Designing a nanobody against a bacterial methylmalonyl-CoA epimerase

A phenylalanine on a helix, with an arginine immediately before it and another a turn after, is the landmark of this site on bacterial methylmalonyl-CoA epimerase. The binder is a 117-residue nanobody. All structures here are computed, and every effect on binding comes from calculation rather than experiment.

Target sequence: MSGRVAHIGIAVRDLDQAIELYATLLGREVGETVVLEDRHLRIASFDLDGCRVELLEGTAPDSTISRFLESRGPGIHHFCLTVPDIEAEIERLEQAGFRMIDHVPRTGADDGRIAFVHPHSTGGVLLELHQEG

Starting nanobody: QVQLQESGGGLVQPGGSLRLSCAASGSTYIIYLMGWYRQAPGKQRELVAAIYLEGSTNYADSVKGRFTISRDNAKNTVYLQMNSLKPEDTAVYYCTADLAEVLTGYWGQGTQVTVSS

The predicted pose of the binder on its target:
Amino acid sequence: MSGRVAHIGIAVRDLDQAIELYATLLGREVGETVVLEDRHLRIASFDLDGCRVELLEGTAPDSTISRFLESRGPGIHHFCLTVPDIEAEIERLEQAGFRMIDHVPRTGADDGRIAFVHPHSTGGVLLELHQEG
Amino acid sequence: QVQLQESGGGLVQPGGSLRLSCAASGSTYIIYLMGWYRQAPGKQRELVAAIYLEGSTNYADSVKGRFTISRDNAKNTVYLQMNSLKPEDTAVYYCTADLAEVLTGYWGQGTQVTVSS
């Protein structure tokens, strides 16, 4: 792989407490905090030299993050790798015996291209491959 | 947007069995987590069972050993096999589906399960 970690999403129960914890842990000030009302989410981000650490809090019981917390507890929800050539990376991983959810890229939200690695092959971690559009 | 359609609810006697199904349609994103919640009259919704894309599961203590969740990823369909049903299992059961990339989740409209003599 010749890419980098674009971001890591971490599900937390209390965003304000998590901000204090991660600011100390990472030696960084928290960046922008975003509220996504339509998804019942609050997101606080830290920039680690181009890798974004995103703390994710559900603000209502029907938030996907609240459901994740209820079923799996706090922790890493997902991470995303930016790669320069997503078709080549899918082929490389398949040849190495990794199970892919997407055998061909699909269009992501930012007009980039994405593909997911099946979590059976990653030990249960949801991993997204992304190529900037 | 994702649409969730539950089926399989009904009236059953104590000790009986039901199998709930829920099909998700309309998503081009990966549904990494599917599950079942229930809500009895006057109570808050509670998690019954959840199943991740790779097959790991989580169950509420009150249903362990009696209920089994499974999913068919090719059909985006989740199932709940409910055995040894008790009157306390009477509730509306809601299907859920959660999308990873867009951090969006959905609820079904619910299906009634009634366990009564």

Numbering runs sequentially along each chain, not by an antibody scheme. Every edit is to the binder, and each variant is built on and compared with the running best.

The thing to know about Y52Q with G105P is that the pair is predicted to weaken the interaction greatly. The binder's Tyr52, in CDR2, lies against the target's Phe68 and Arg72 and hydrogen-bonds to Ser71, while Gly105 in CDR3 grazes the target's Thr64 and Arg67. The variant has no reliable pose. Losing the ring or stiffening the loop could be responsible, and neither edit is kept.

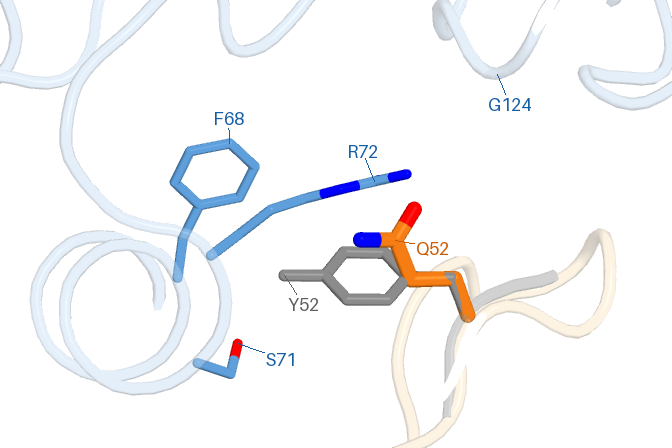
Y52Q laid onto the earlier pose near Phe68, Ser71 and Arg72, with the old side chain gray, the new one orange and target residues blue. Here and below, any dashes link polar atoms that lie close in one sampled model; a bond that most other predictions lack is treated as absent in the text.

With I30V, the binder likely ranks alongside the running best. Ile30 in CDR1 touches the target's Ile101, Arg106 and Phe116, whereas the shorter valine reaches only Ile101. The other two contacts seem to matter little. Ile30 stays.

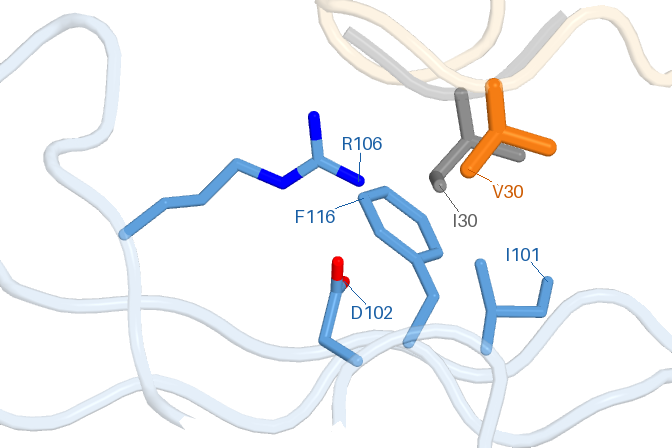
I30V with the target's Ile101, Arg106 and Phe116.

For A50K, L103F and Y106D together, predicted binding heads sharply downward. The binder's Leu103 nestles against the target's Leu41 and Leu56, while Ala50 and Tyr106 only brush Ser71 and Arg67, respectively. A larger ring and two new charges arrive at once, and with no dependable pose they cannot be judged separately. All are dropped.

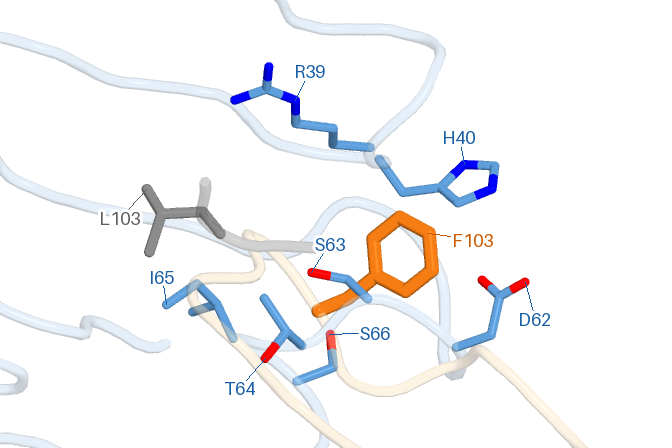
L103F laid onto the earlier pose near the target's Arg39, Thr64 and Ile65.

In this binder, Y52R, V102S and T104V greatly reduce predicted binding and are discarded. In CDR3, Val102 hydrogen-bonds through its backbone to the target's Arg39, and Thr104 sits lightly against Arg39 and Thr64. An arginine replacing Tyr52 might be repelled by the target's Arg72, but the complex is too uncertain to confirm that.

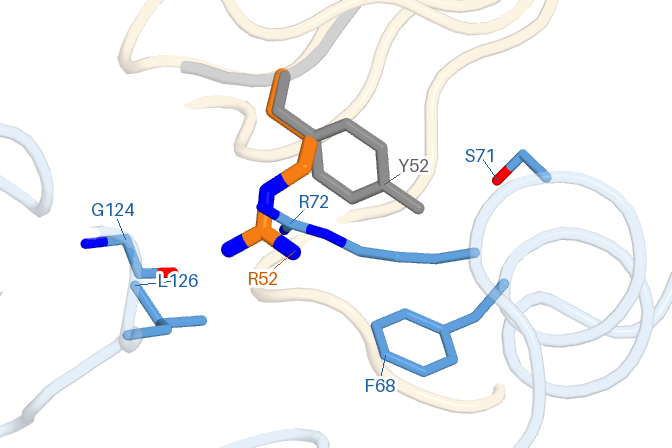
Y52R laid onto the earlier pose beside the target's Phe68, Ser71 and Arg72.

As long as Y29I and Y106P are included, the binder is expected to fall far short of the running best, so both are left behind. Tyr29 in CDR1 skims the target's Arg106 and Ala109, and Tyr106 skims Arg67. Such faint contacts don't explain why no convincing pose emerges. Perhaps the loops change shape.

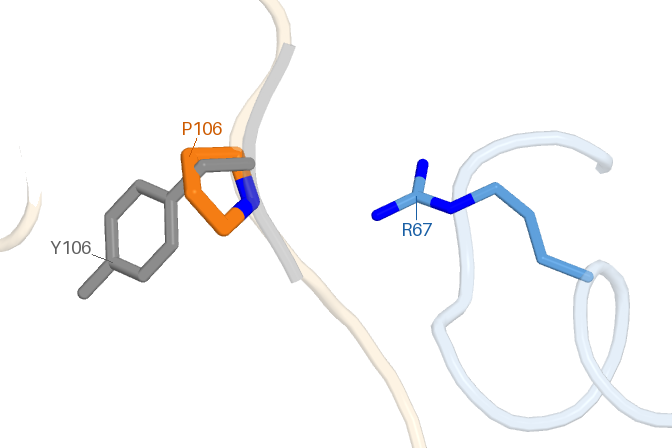
Y106P laid onto the earlier pose next to the target's Arg67.

T96H is predicted to weaken the interaction severely. Thr96, at the base of CDR3, rests against the target's Arg67, which also meets the binder's Tyr37, Asp98 and Trp107. The histidine variant cannot be placed with confidence, plausibly because its ring is too large for that crowded spot. Thr96 stays.

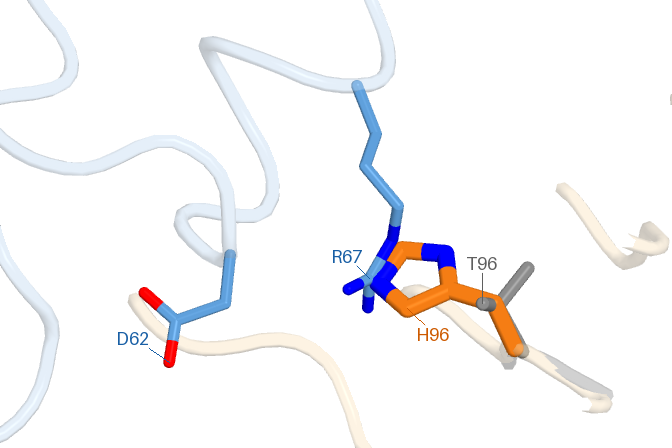
T96H laid onto the earlier pose near the target's Asp62 and Arg67.

With Y32F and T104L, the binder likely ranks above the running best. Tyr32 in CDR1 contacts the target's Phe68, His77 and Leu126 and hydrogen-bonds to His77. Phenylalanine keeps Phe68 and Leu126 but lets go of His77 in this model. Leu104 settles against the target's Arg39, which threonine only grazed. Both edits put more nonpolar surface at the interface, and either could supply the gain. They become part of the running best.

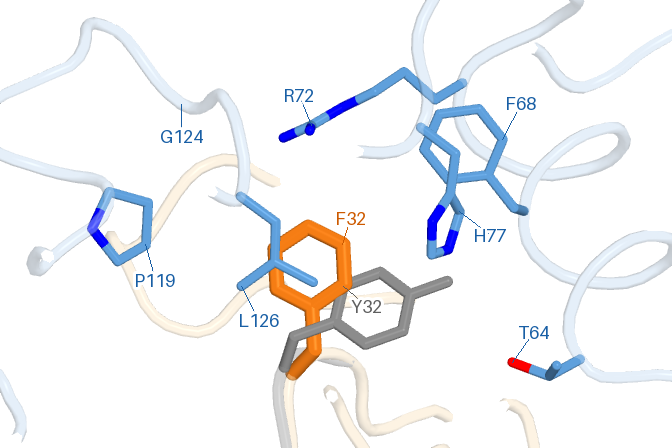
Y32F with the target's Phe68, His77 and Leu126.

For Y52F, the predicted direction of binding is upward, and it is carried forward. The ring still covers the target's Phe68 and Arg72, and packing against Ser71 replaces the hydrogen bond to it. Nearby, the binder's Asn58 moves its hydrogen bond from the backbone of Ser71 to that of Glu70, and Leu47 loses touch with Ser71. The ring appears to be the useful part, with the hydroxyl perhaps not repaying the cost of shedding its water.

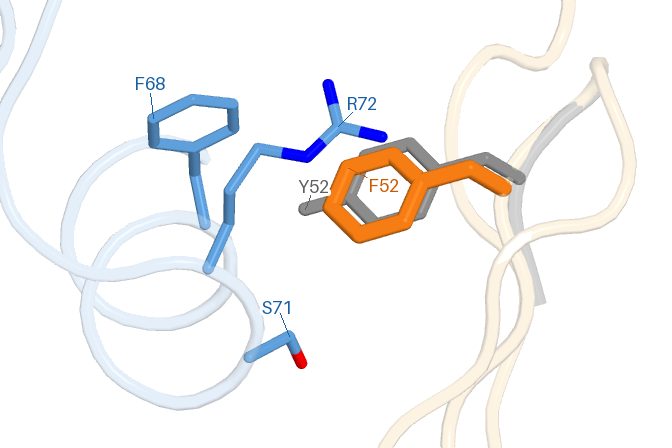
Y52F with the target's Phe68, Ser71 and Arg72.

In this binder, G105P alone cuts predicted binding drastically and is rejected. Gly105 hardly meets the target's Thr64 and Arg67, yet proline leaves no credible pose. The position may need glycine's backbone freedom or its small size. This edit could also account for the earlier loss with Y52Q, leaving the glutamine's own effect unknown.

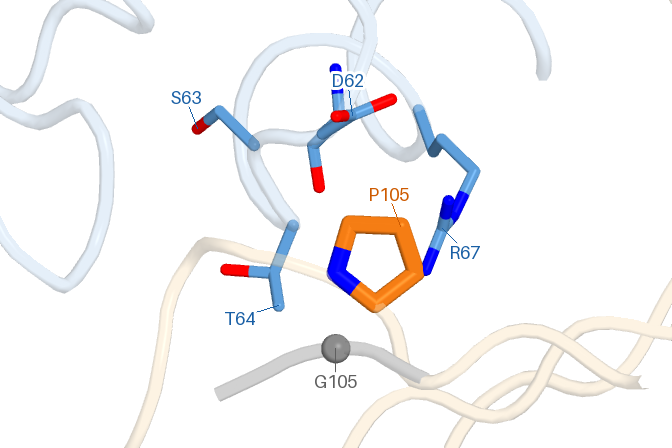
G105P laid onto the earlier pose near the target's Thr64 and Arg67.

Carrying G105Y, the binder is expected to badly underperform the running best. Again, the light touch on the target's Thr64 and Arg67 gives way to an unreliable complex. Tyrosine lacks proline's locked backbone, so the problem looks broader than rigidity: there may be little room for a side chain. Gly105 stays.

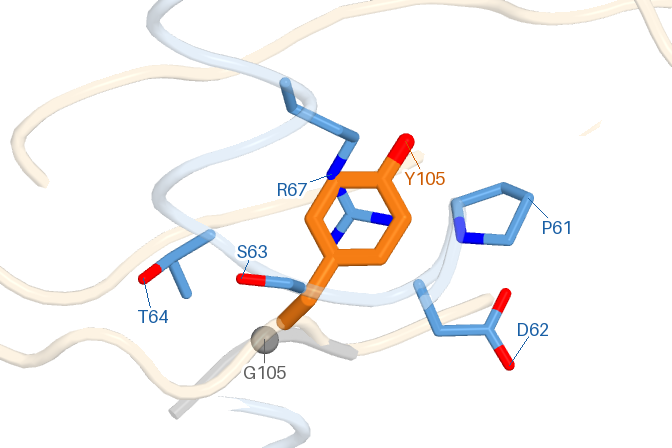
G105Y laid onto the earlier pose near the target's Asp62, Thr64 and Arg67.

The thing to know about E54M, E101W and G105Y is that together they greatly weaken the modelled interaction. The binder's Glu54 forms a salt bridge with the target's Arg72 and touches Pro119, His120 and Gly124, while Glu101 lies on Ile114 and Phe116. Methionine cannot make that bridge, but no trustworthy pose is available, and G105Y is damaging by itself. The set says little about the glutamates and is dropped.

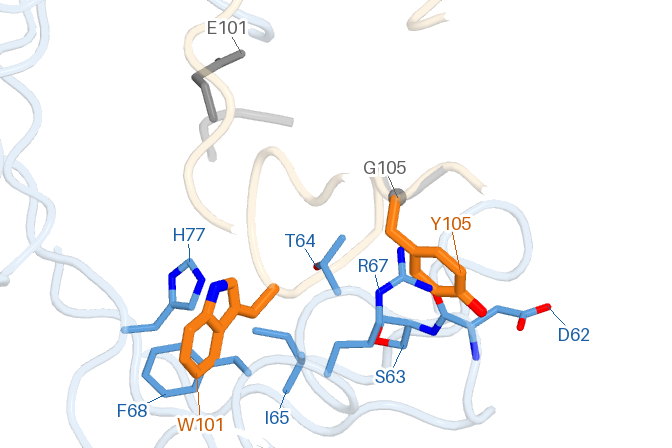
E101W and G105Y laid onto the earlier pose, with the target's Thr64, Arg67, Phe68 and His77.

With L53E, S56M and L104E, the binder likely ranks far below the running best. In CDR2, Glu53 gives up leucine's packing on the target's Ile101 and Pro119 for a salt bridge with Arg99 and a hydrogen bond to His118. Met56 leans on the target's Arg72, where serine made a hydrogen bond. Glu104 stays against Arg39 and adds a salt bridge, and the binder's Asp98 picks up a hydrogen bond to Thr64. The new polar contacts may not compensate for the lost nonpolar packing and the serine's bond. None of the edits is kept.

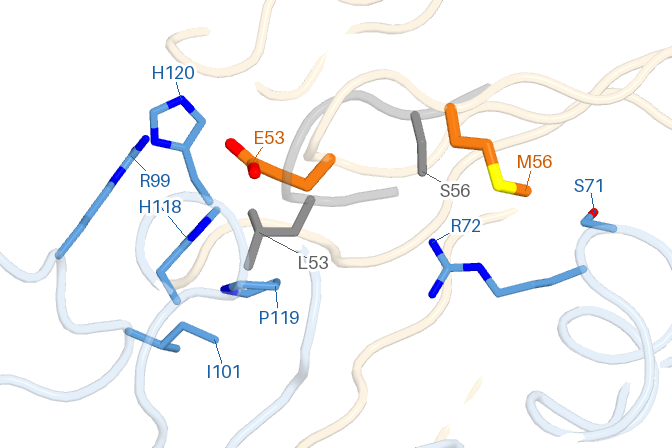
L53E and S56M with the target's Arg72, Arg99, Ile101, His118 and Pro119.

For F52T with T96W, predicted binding goes steeply downward, and both are discarded. Threonine removes the ring covering the target's Phe68, Ser71 and Arg72, while tryptophan brings even more bulk than histidine to the spot beside Arg67. Either could explain the absence of a firm pose.

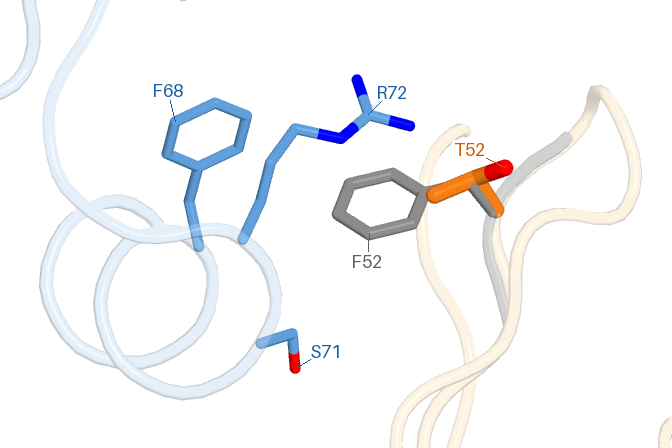
F52T laid onto the earlier pose beside the target's Phe68, Ser71 and Arg72.

In this binder, F32I, S56D and G105D heavily reduce predicted binding. In the running best, Phe32 contacts the target's Phe68, His77 and Leu126, Ser56 hydrogen-bonds to Arg72, and Gly105 sits by Thr64 and Arg67. The new pose is uncertain. Replacing Gly105 is again a suspect, so the other edits cannot be judged, and all are set aside.

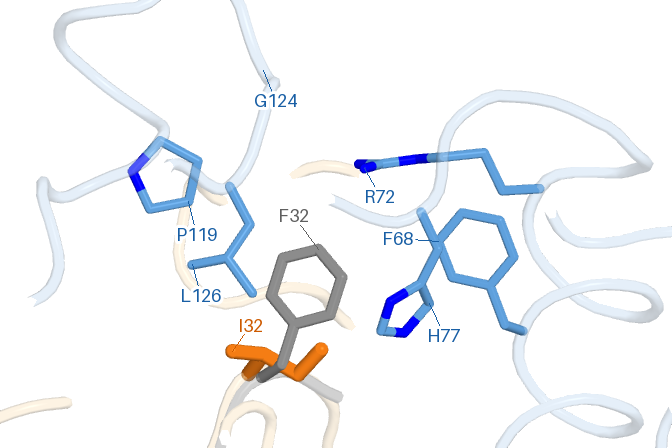
F32I with the target's Phe68, His77 and Leu126.

As long as T28N, A100P and V102E are included, the binder is expected to outbind the running best, and they are adopted. Asn28 makes a backbone hydrogen bond to the target's Arg106, which threonine only brushes in the running best. Pro100 extends alanine's contact with the target's Leu126 to Phe116 and may steady CDR3. Glu102 keeps the backbone hydrogen bond to the target's Arg39, adds a salt bridge to it and touches Ala109. The binder's Asp98 and Leu103 also gain contacts with Thr64. The credit belongs to the set.

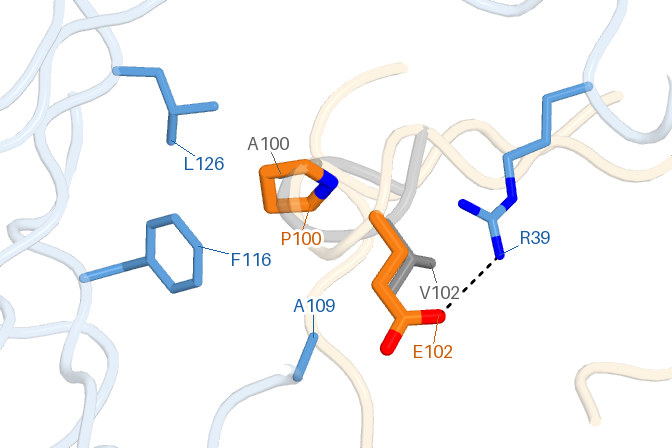
V102E and A100P with the target's Arg39, Ala109, Phe116 and Leu126.

The best design overall carries T28N, Y32F, Y52F, A100P, V102E and T104L. It has a confidently modelled interface and is predicted to bind far better than the start.

Final nanobody: QVQLQESGGGLVQPGGSLRLSCAASGSNYIIFLMGWYRQAPGKQRELVAAIFLEGSTNYADSVKGRFTISRDNAKNTVYLQMNSLKPEDTAVYYCTADLPEELLGYWGQGTQVTVSS

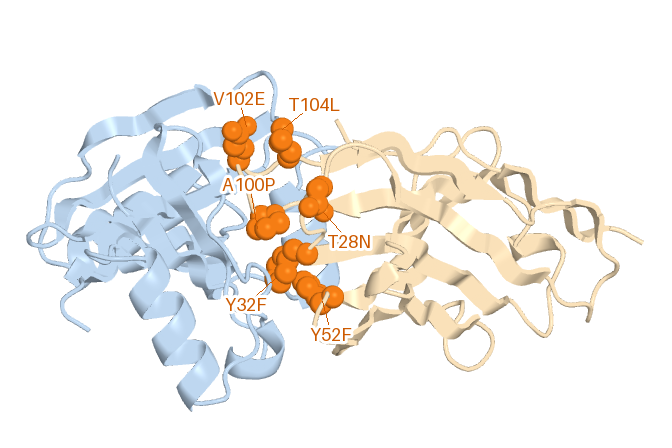
The final complex, with the target pale blue, the binder pale orange and side chains that differ from the start as orange spheres.

For this target, the predictions favor phenylalanines at binder positions 32 and 52 around the target's Phe68, with the clearest evidence at 52. The favored design also has nonpolar side chains at 53 against the target's Ile101 and Pro119, at 100 against Phe116 and Leu126, at 103 against Leu41 and Leu56, and at 104 along Arg39. Position 30 accepts isoleucine or valine. Acidic side chains meet the target's arginines, with Glu54 at Arg72, Asp98 at Arg67, Glu101 at Arg106 and Glu102 at Arg39, though none is tested alone. The predictions argue against bulk at 96, replacing Gly105, and trading nonpolar packing for salt bridges on the assumption that more charge pairs must help.